# Mutating a minibinder against UPF0301 protein CMQ49_10775

The starting design is an 84-residue minibinder that lies against the strands and loops of its target, UPF0301 protein CMQ49_10775 from a Gammaproteobacteria bacterium.

Target sequence: MRPCESSGSRHPIRRFPSTCASSTISLRSFAPGSSPAQEQALTANVTLKNQFLLAMPNQVGTYFADTATYICEHNEDGALGIVVNRPSELSLVELLAQMGLETTRVAPDVKILEGGPVASERGFVLHSNDGNFATSLALDDGLMLSTAQEMLEAIARGEGPRDFLVALGYAGWGSGQLEGEIKDNAWLNCPGSKEVLFNTPFGERVDKAAAGLGIDFRLMSGRAGHS

Starting design: PRYFRLERNLDEDVTATLHAPNGDTRDLIVYSDEDYRDLELSSSDYDPNEPYGVLTAEYSYTDEDGEIHEGEAKKMFFVIPPNQ

Co-folded model of the target and the binder:
């Protein structure tokens, strides 16, 4: 049964539409003396939030070669992402033990990801939107991001979110940088997917993300002769 | 300092808050002119070791029919410089 639009009841938070263009009010960065409308118009048509970036062949030899990166945020100030297919040698059990936390509620084979080259000692948890995690930031598509120790403490107690991944470090882009790299064919972008994030083995994530677009990424990336 | 803008001349004083990833908050001063509400974010307002912060601004306006509309704008900003 569809919701009735004509009910007119006290559905209070939805009085100010958040999705239609005519009533959206946003905070935007600006430089004093510049034209914020011009800068915002140039960047407002392209957002890569909630997408994967798959590294293209010109990334060979960089940190990002052969990676899939999930984009948590992309705005006029830059972007923040987490590499999701590069397991480290560190397990979640080992990380929790180093923090002095209980490890008996966590599977011993859960690996910590190398999330990117920035702040490689800083932990990030990308997780499902279940439970009551006040310090987690809501992203798109029911995903949440936390960098708070309380999340790892909850995971150690078996009180964590249903689905999660833990990464050390993140990927960052300055203003206009990611847009330029896309134009330079450094990345193939494709829709984010909770199945890829939480239910796909690390080595399969690039190919599975690309397959959502009907693309055999191994042939596109020039890896076809490397078997 | 960093500067952020709401693009509308709003009826009520806008209240703005900085949210740290650990849940800490700080009220920010909102500056007004004819068409805009502006925030200034100084380096003393946030922890330079956090990867990001989130700005929120709560606002209202009265439309041409006299009806009051309320809302919240949010924006993530990045603290640690990118190194790509």

The binder's first strand pairs with the target's backbone at R28 and F30. Its fifth and sixth strands meet target L27, L137, L145 and the stretch from E73 to L80, and its tail reaches target Y170 to Q177. All structures and binding outcomes here come from computation, not experiment.

Each design is compared with the template, the best design so far.

## 1. M76V

Binder M76, in the sixth strand, touches target E73 and L137, and its backbone hydrogen-bonds to target N75. Is M76V a mutation I would regret ordering?

Result: No, predicted binding improves, and this design becomes the template. V76 keeps the same contacts. Elsewhere, binder Y52 gains target L80, while binder V54 loses target L137. Valine favors strands, so it may hold the same arrangement with less flexibility than methionine.

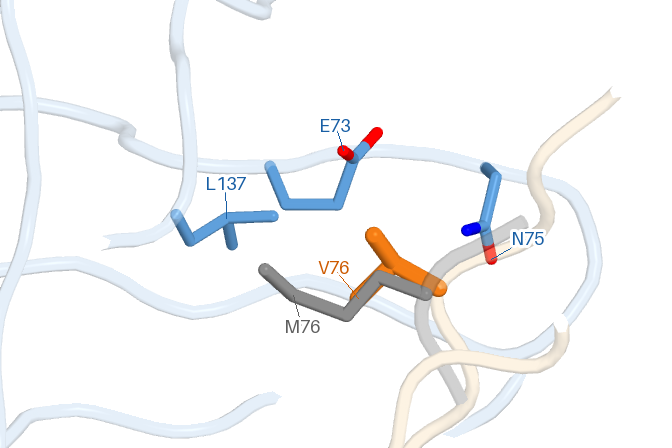
M76V beside target E73, N75 and L137, with the old side chain gray, the new one orange and target residues blue. Dashes in these pictures mark polar contacts in a single prediction; some don't hold up in repeat predictions, and the text doesn't count them.

## 2. R8H and N83Q

Binder R8, in the first strand, rests on target I25, while N83 in the template's tail has no steady partner. Does the binder attach better after R8H and N83Q?

Result: No, it is predicted to attach about as before, and the template stays. The pose shifts, with H8 grazing target T24 and I25, and Q83 grazing target V118 and G172. Such light contacts seem to add little.

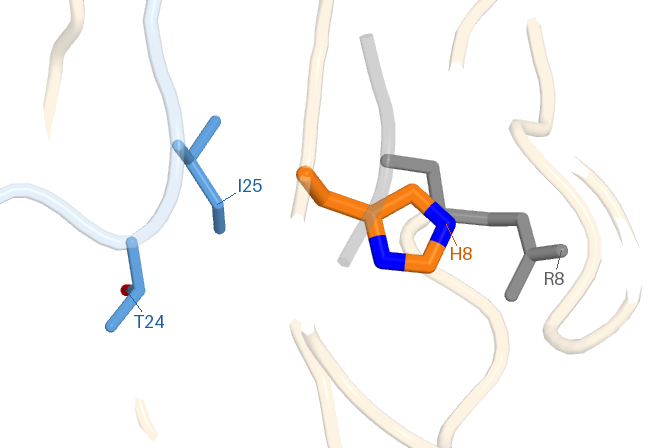
R8H with target T24 and I25.

## 3. V14A and E72S

Binder V14, in the second strand, contacts target I25, while binder E72, in the sixth, has no lasting contact. Are V14A and E72S harmful or helpful to the complex?

Result: Harmful, by prediction, so neither is kept. Neither new residue holds the target, and binder L10 also loses target I25. Alanine probably thins the hydrophobic cover there, though the two mutations are not tested separately.

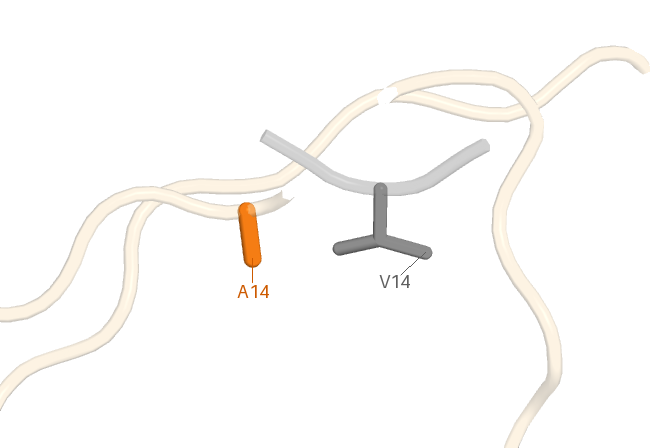
V14A, with the old binder laid onto the new pose and no target residue near enough to draw.

## 4. E72S and I80R

Binder E72 has no steady partner, and binder I80, in the tail, only brushes target Y170. Would I regret ordering E72S with I80R?

Result: Not really; computed binding is about unchanged, and the template stays. In a shifted pose, R80 skims target A119, E121 and Y170. It forms no salt bridge, which may be why the added charge brings no evident gain.

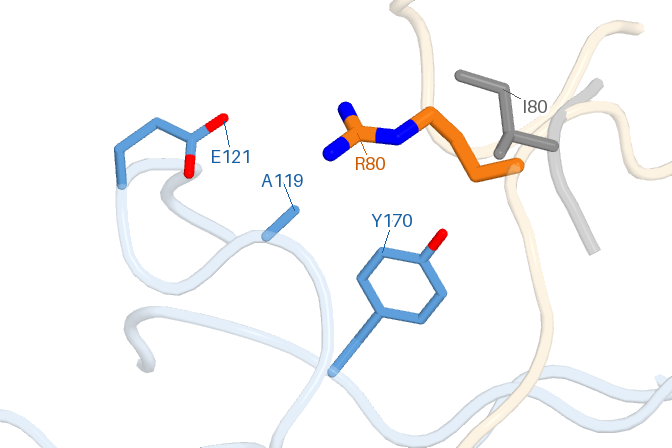
I80R with target A119, E121 and Y170.

## 5. F4A

Binder F4, in the first strand, lightly touches target L27 through F30. Does F4A make the binder attach better?

Result: No, it is predicted to attach far less well, and the mutation is dropped. A4 only grazes target R28. The pose shifts, binder L6 loses target L27, and binder K75 loses its salt bridge to target D77. The ring may help seat the strand more than its light contacts suggest.

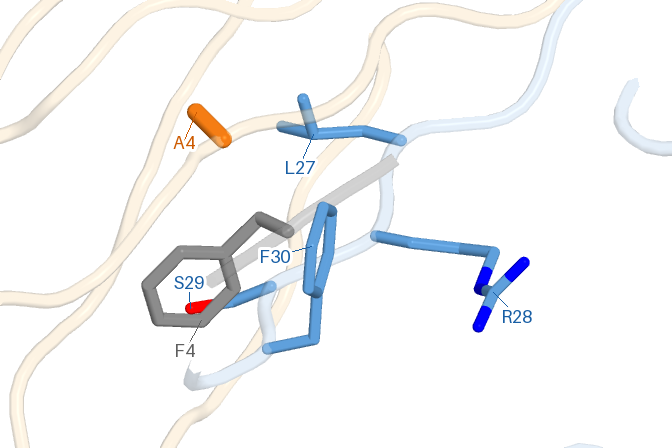
F4A with target L27, R28, S29 and F30.

## 6. K75Y

Binder K75, in the sixth strand, lies against target L27 and R28, hydrogen-bonds to target N75, and forms salt bridges with target E76 and D77. Does K75Y harm or help the complex?

Result: It harms the modelled complex, so the template stays. Y75 touches the same residues and hydrogen-bonds to target N75 and the D77 backbone, but the salt bridges are gone. The pose shifts, and binder Y52 loses target L80 and L145. In this setting, the losses apparently outweigh the gains.

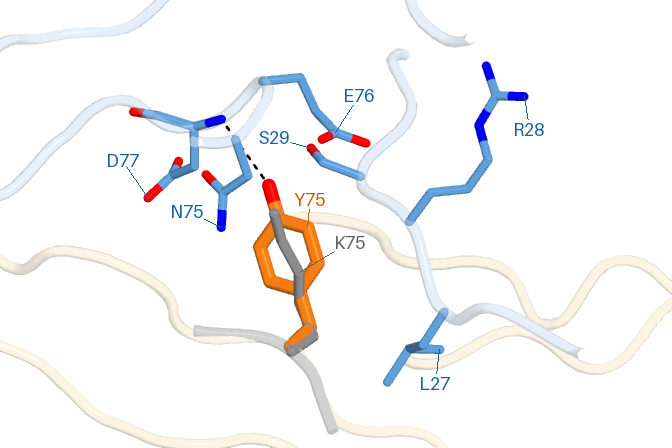
K75Y with target L27, R28, S29, N75, E76 and D77.

## 7. F4Y and F78S

Binder F4 brushes target L27 through F30, while binder F78, in the sixth strand, nestles against target E73 and D77 through L80. Are F4Y and F78S an order I would regret?

Result: Probably; predicted binding gets far worse, and both are discarded. The pose shifts, with Y4 resting on target R28 and S29 but S78 finding no steady contact. Losing the large hydrophobic ring at 78 is the likelier cause, although F4Y may contribute.

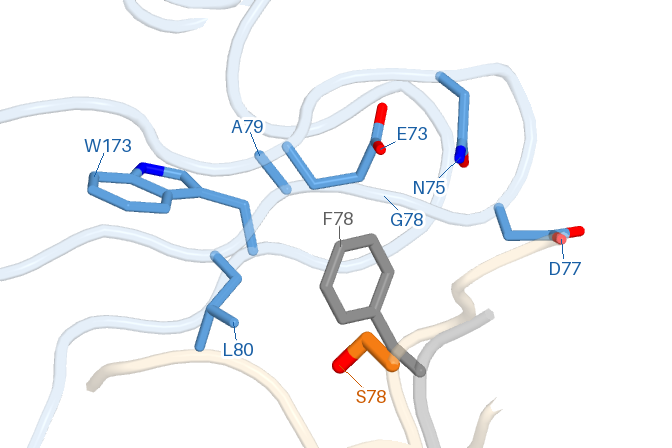
F78S with target E73, N75, D77 through L80, and W173.

## 8. K75Y and I80R

Binder K75 pairs with the acidic target E76 and D77, and binder I80 grazes target Y170. Does the binder attach better with K75Y and I80R together?

Result: Yes, it is predicted to attach better, and this design becomes the template. In a shifted pose, R80 forms a salt bridge with target E121, and Y75 hydrogen-bonds to target S29, N75, E76 and the D77 backbone. K75Y hurts alone and I80R is neutral alongside E72S, so the pair seems to cooperate, perhaps through a pose that suits both.

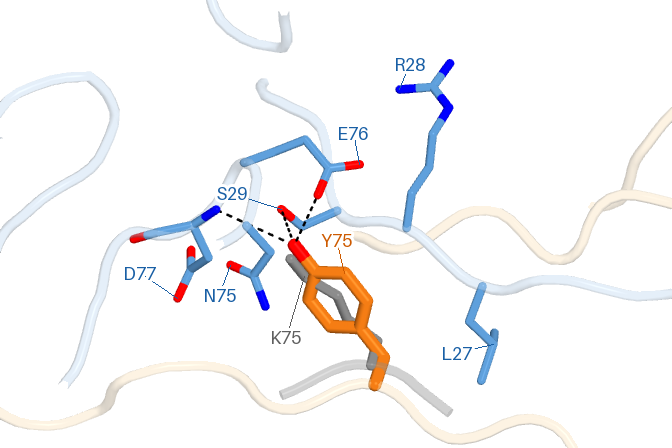
K75Y among target L27, R28, S29, N75, E76 and D77.

## 9. F4V and F78Y

Binder F4 now rests on target S29, and binder F78 on target E73 and D77 through L80. Are F4V and F78Y harmful or helpful?

Result: Very harmful, by prediction, and the template stays. The binder cannot be placed reliably, so no contacts explain the loss. Valine may be too small at 4, or the tyrosine hydroxyl may fit poorly at 78.

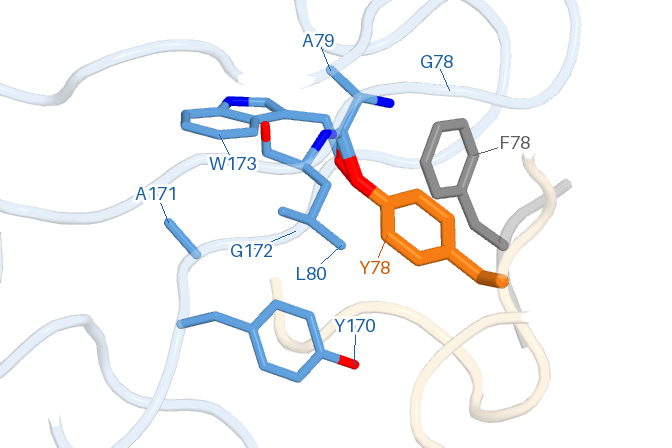
F78Y with target G78 through L80 and Y170 through W173.

## 10. F4I and E7K

Binder F4 touches target S29. On the same strand, E7 hydrogen-bonds to target S26 and forms a salt bridge with target R28. Would I regret ordering F4I with E7K?

Result: Probably; computed binding is far worse, and neither is kept. No dependable pose emerges. Lysine would put a positive charge beside target R28, but removing the F4 ring could also be responsible.

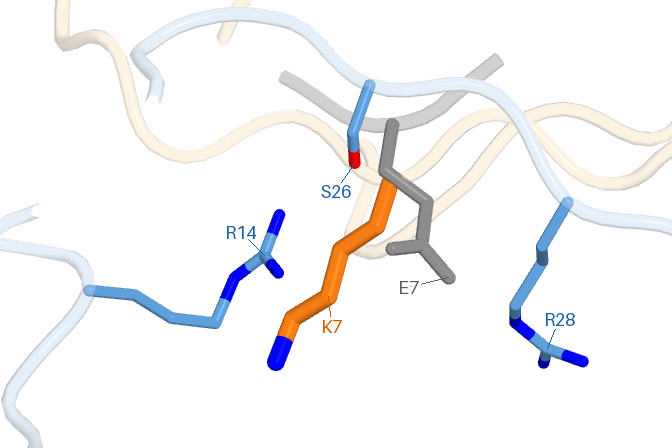
E7K, with the variant laid onto the earlier design's pose, near target R14, S26 and R28.

## 11. F77R

Binder F77, in the sixth strand, makes only glancing contact with target D77. Does the binder attach better after F77R?

Result: No, it is predicted to attach far less well, and the template stays. Its placement is too uncertain for contacts to give a reason. Neighboring strand residues face opposite ways, so F77 may support the binder's own fold, a role that would suit a charged side chain poorly.

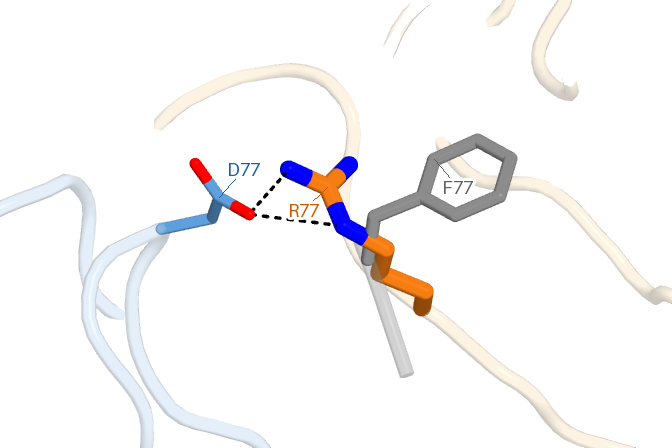
F77R with target D77.

## 12. R2I and L39V

Binder R2, in the first strand, forms a salt bridge with target D77, and binder L39, in the fourth, skims target L27. Do R2I and L39V harm or help the complex?

Result: They greatly harm the modelled complex and are dropped. Neither I2 nor V39 keeps a steady target contact. The lost salt bridge is a plausible cause, though the shorter side chain at 39 may share the blame.

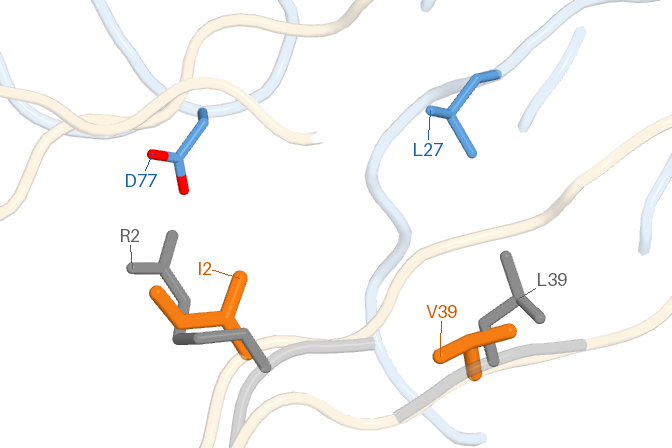
R2I and L39V with target L27 and D77.

## 13. R8I

Binder R8 still leans on target I25. Is R8I something I would regret ordering?

Result: Not really; predicted binding is about the same, and the template stays. I8 also contacts target I25, which suggests that this position does not need a positive charge.

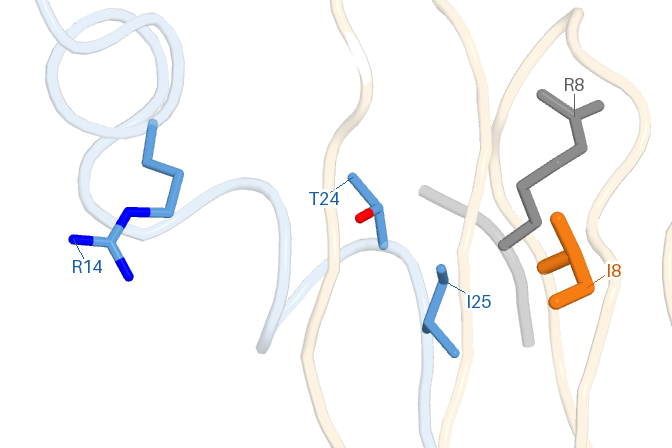
R8I with target R14, T24 and I25.

## 14. R8H and Y75V

Binder R8 touches target I25, while binder Y75 spans target L27 through S29 and N75 through D77. Does the binder attach better after R8H and Y75V?

Result: Yes, predicted attachment improves, and this design becomes the template. V75 keeps only target L27 and R28, H8 grazes target T24 and I25, and binder F4 gains target R28. The tyrosine's hydrogen bonds thus appear dispensable, and valine may suit the strand better. The neutral results of designs 2 and 13 point toward Y75V, but no design isolates it.

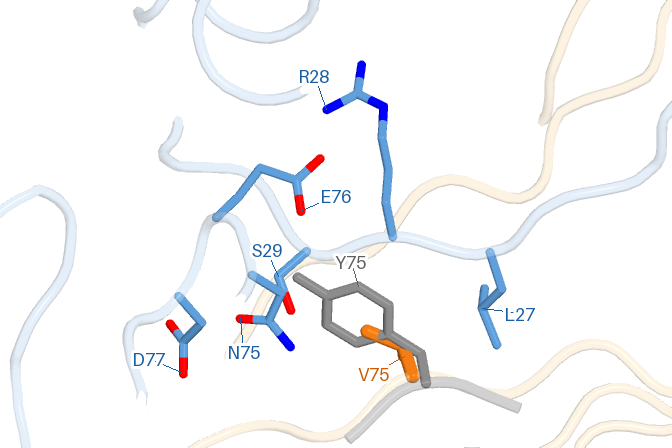
Y75V with target L27, R28, S29, N75, E76 and D77.

## 15. L6F and H8E

In the binder's first strand, L6 sits against target L27, and H8 brushes target T24 and I25. Are L6F and H8E harmful or helpful?

Result: Very harmful to predicted binding, so neither is kept. F6 contacts target I25 and L27, and E8 contacts target I25. However, binder E7 loses a hydrogen bond to target S26, and binder Y52 loses target L145 and T147. The bulkier ring, the negative charge or both may disturb how the strand sits.

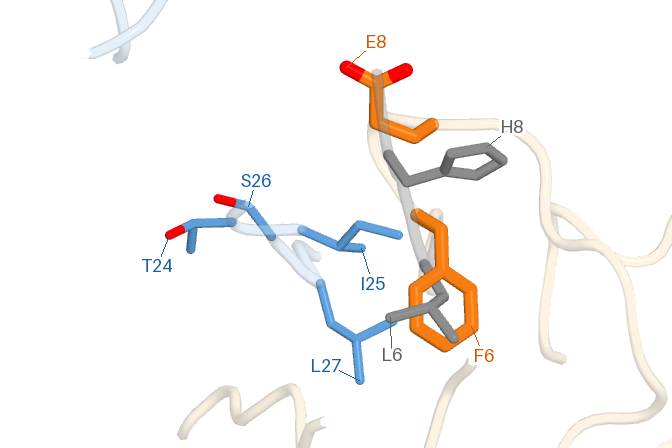
L6F and H8E with target T24, I25, S26 and L27.

## What this target wants from a binder

Design 14 is the best overall. It carries R8H, K75V, M76V and I80R relative to the start, and is predicted to bind far better, with a confidently modelled interface.

Final design: PRYFRLEHNLDEDVTATLHAPNGDTRDLIVYSDEDYRDLELSSSDYDPNEPYGVLTAEYSYTDEDGEIHEGEAKVVFFVRPPNQ

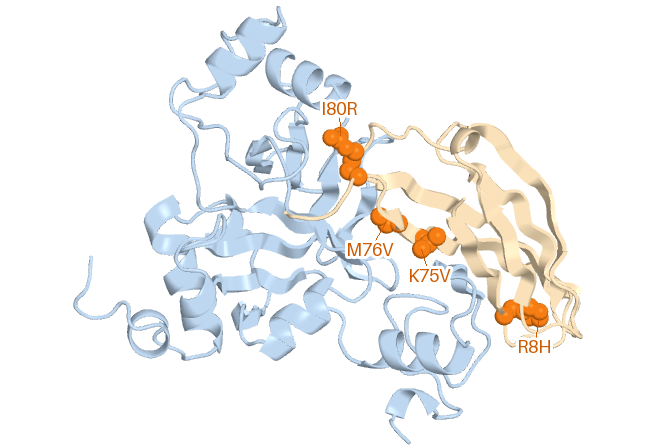
The final complex, with the target pale blue, the binder pale orange and side chains that differ from the start as orange spheres.

The predictions favor a first strand that pairs with the target's backbone from S26 to F30. That strand keeps phenylalanine at 4, leucine at 6, a positive R2 facing target D77 and a negative E7 facing target R28. Binder position 8 is more permissive, accepting arginine, histidine or isoleucine.

In the binder's sixth strand, they favor compact valines at 75 and 76 and phenylalanines at 77 and 78, with F78 set against target E73 and D77 through L80. Around this center, binder V14 covers target I25, binder Y52 covers target L80, L137 and L145, and binder R80 pairs with target E121, a bridge seen only once K75 is replaced.

The predictions argue against alanine at binder position 4 and arginine at 77. Less certainly, because these mutations come in pairs, they also disfavor replacing F78, removing the charge at 2, reversing it at 7, shortening V14 or L39, and combining a bulky residue at 6 with an acid at 8.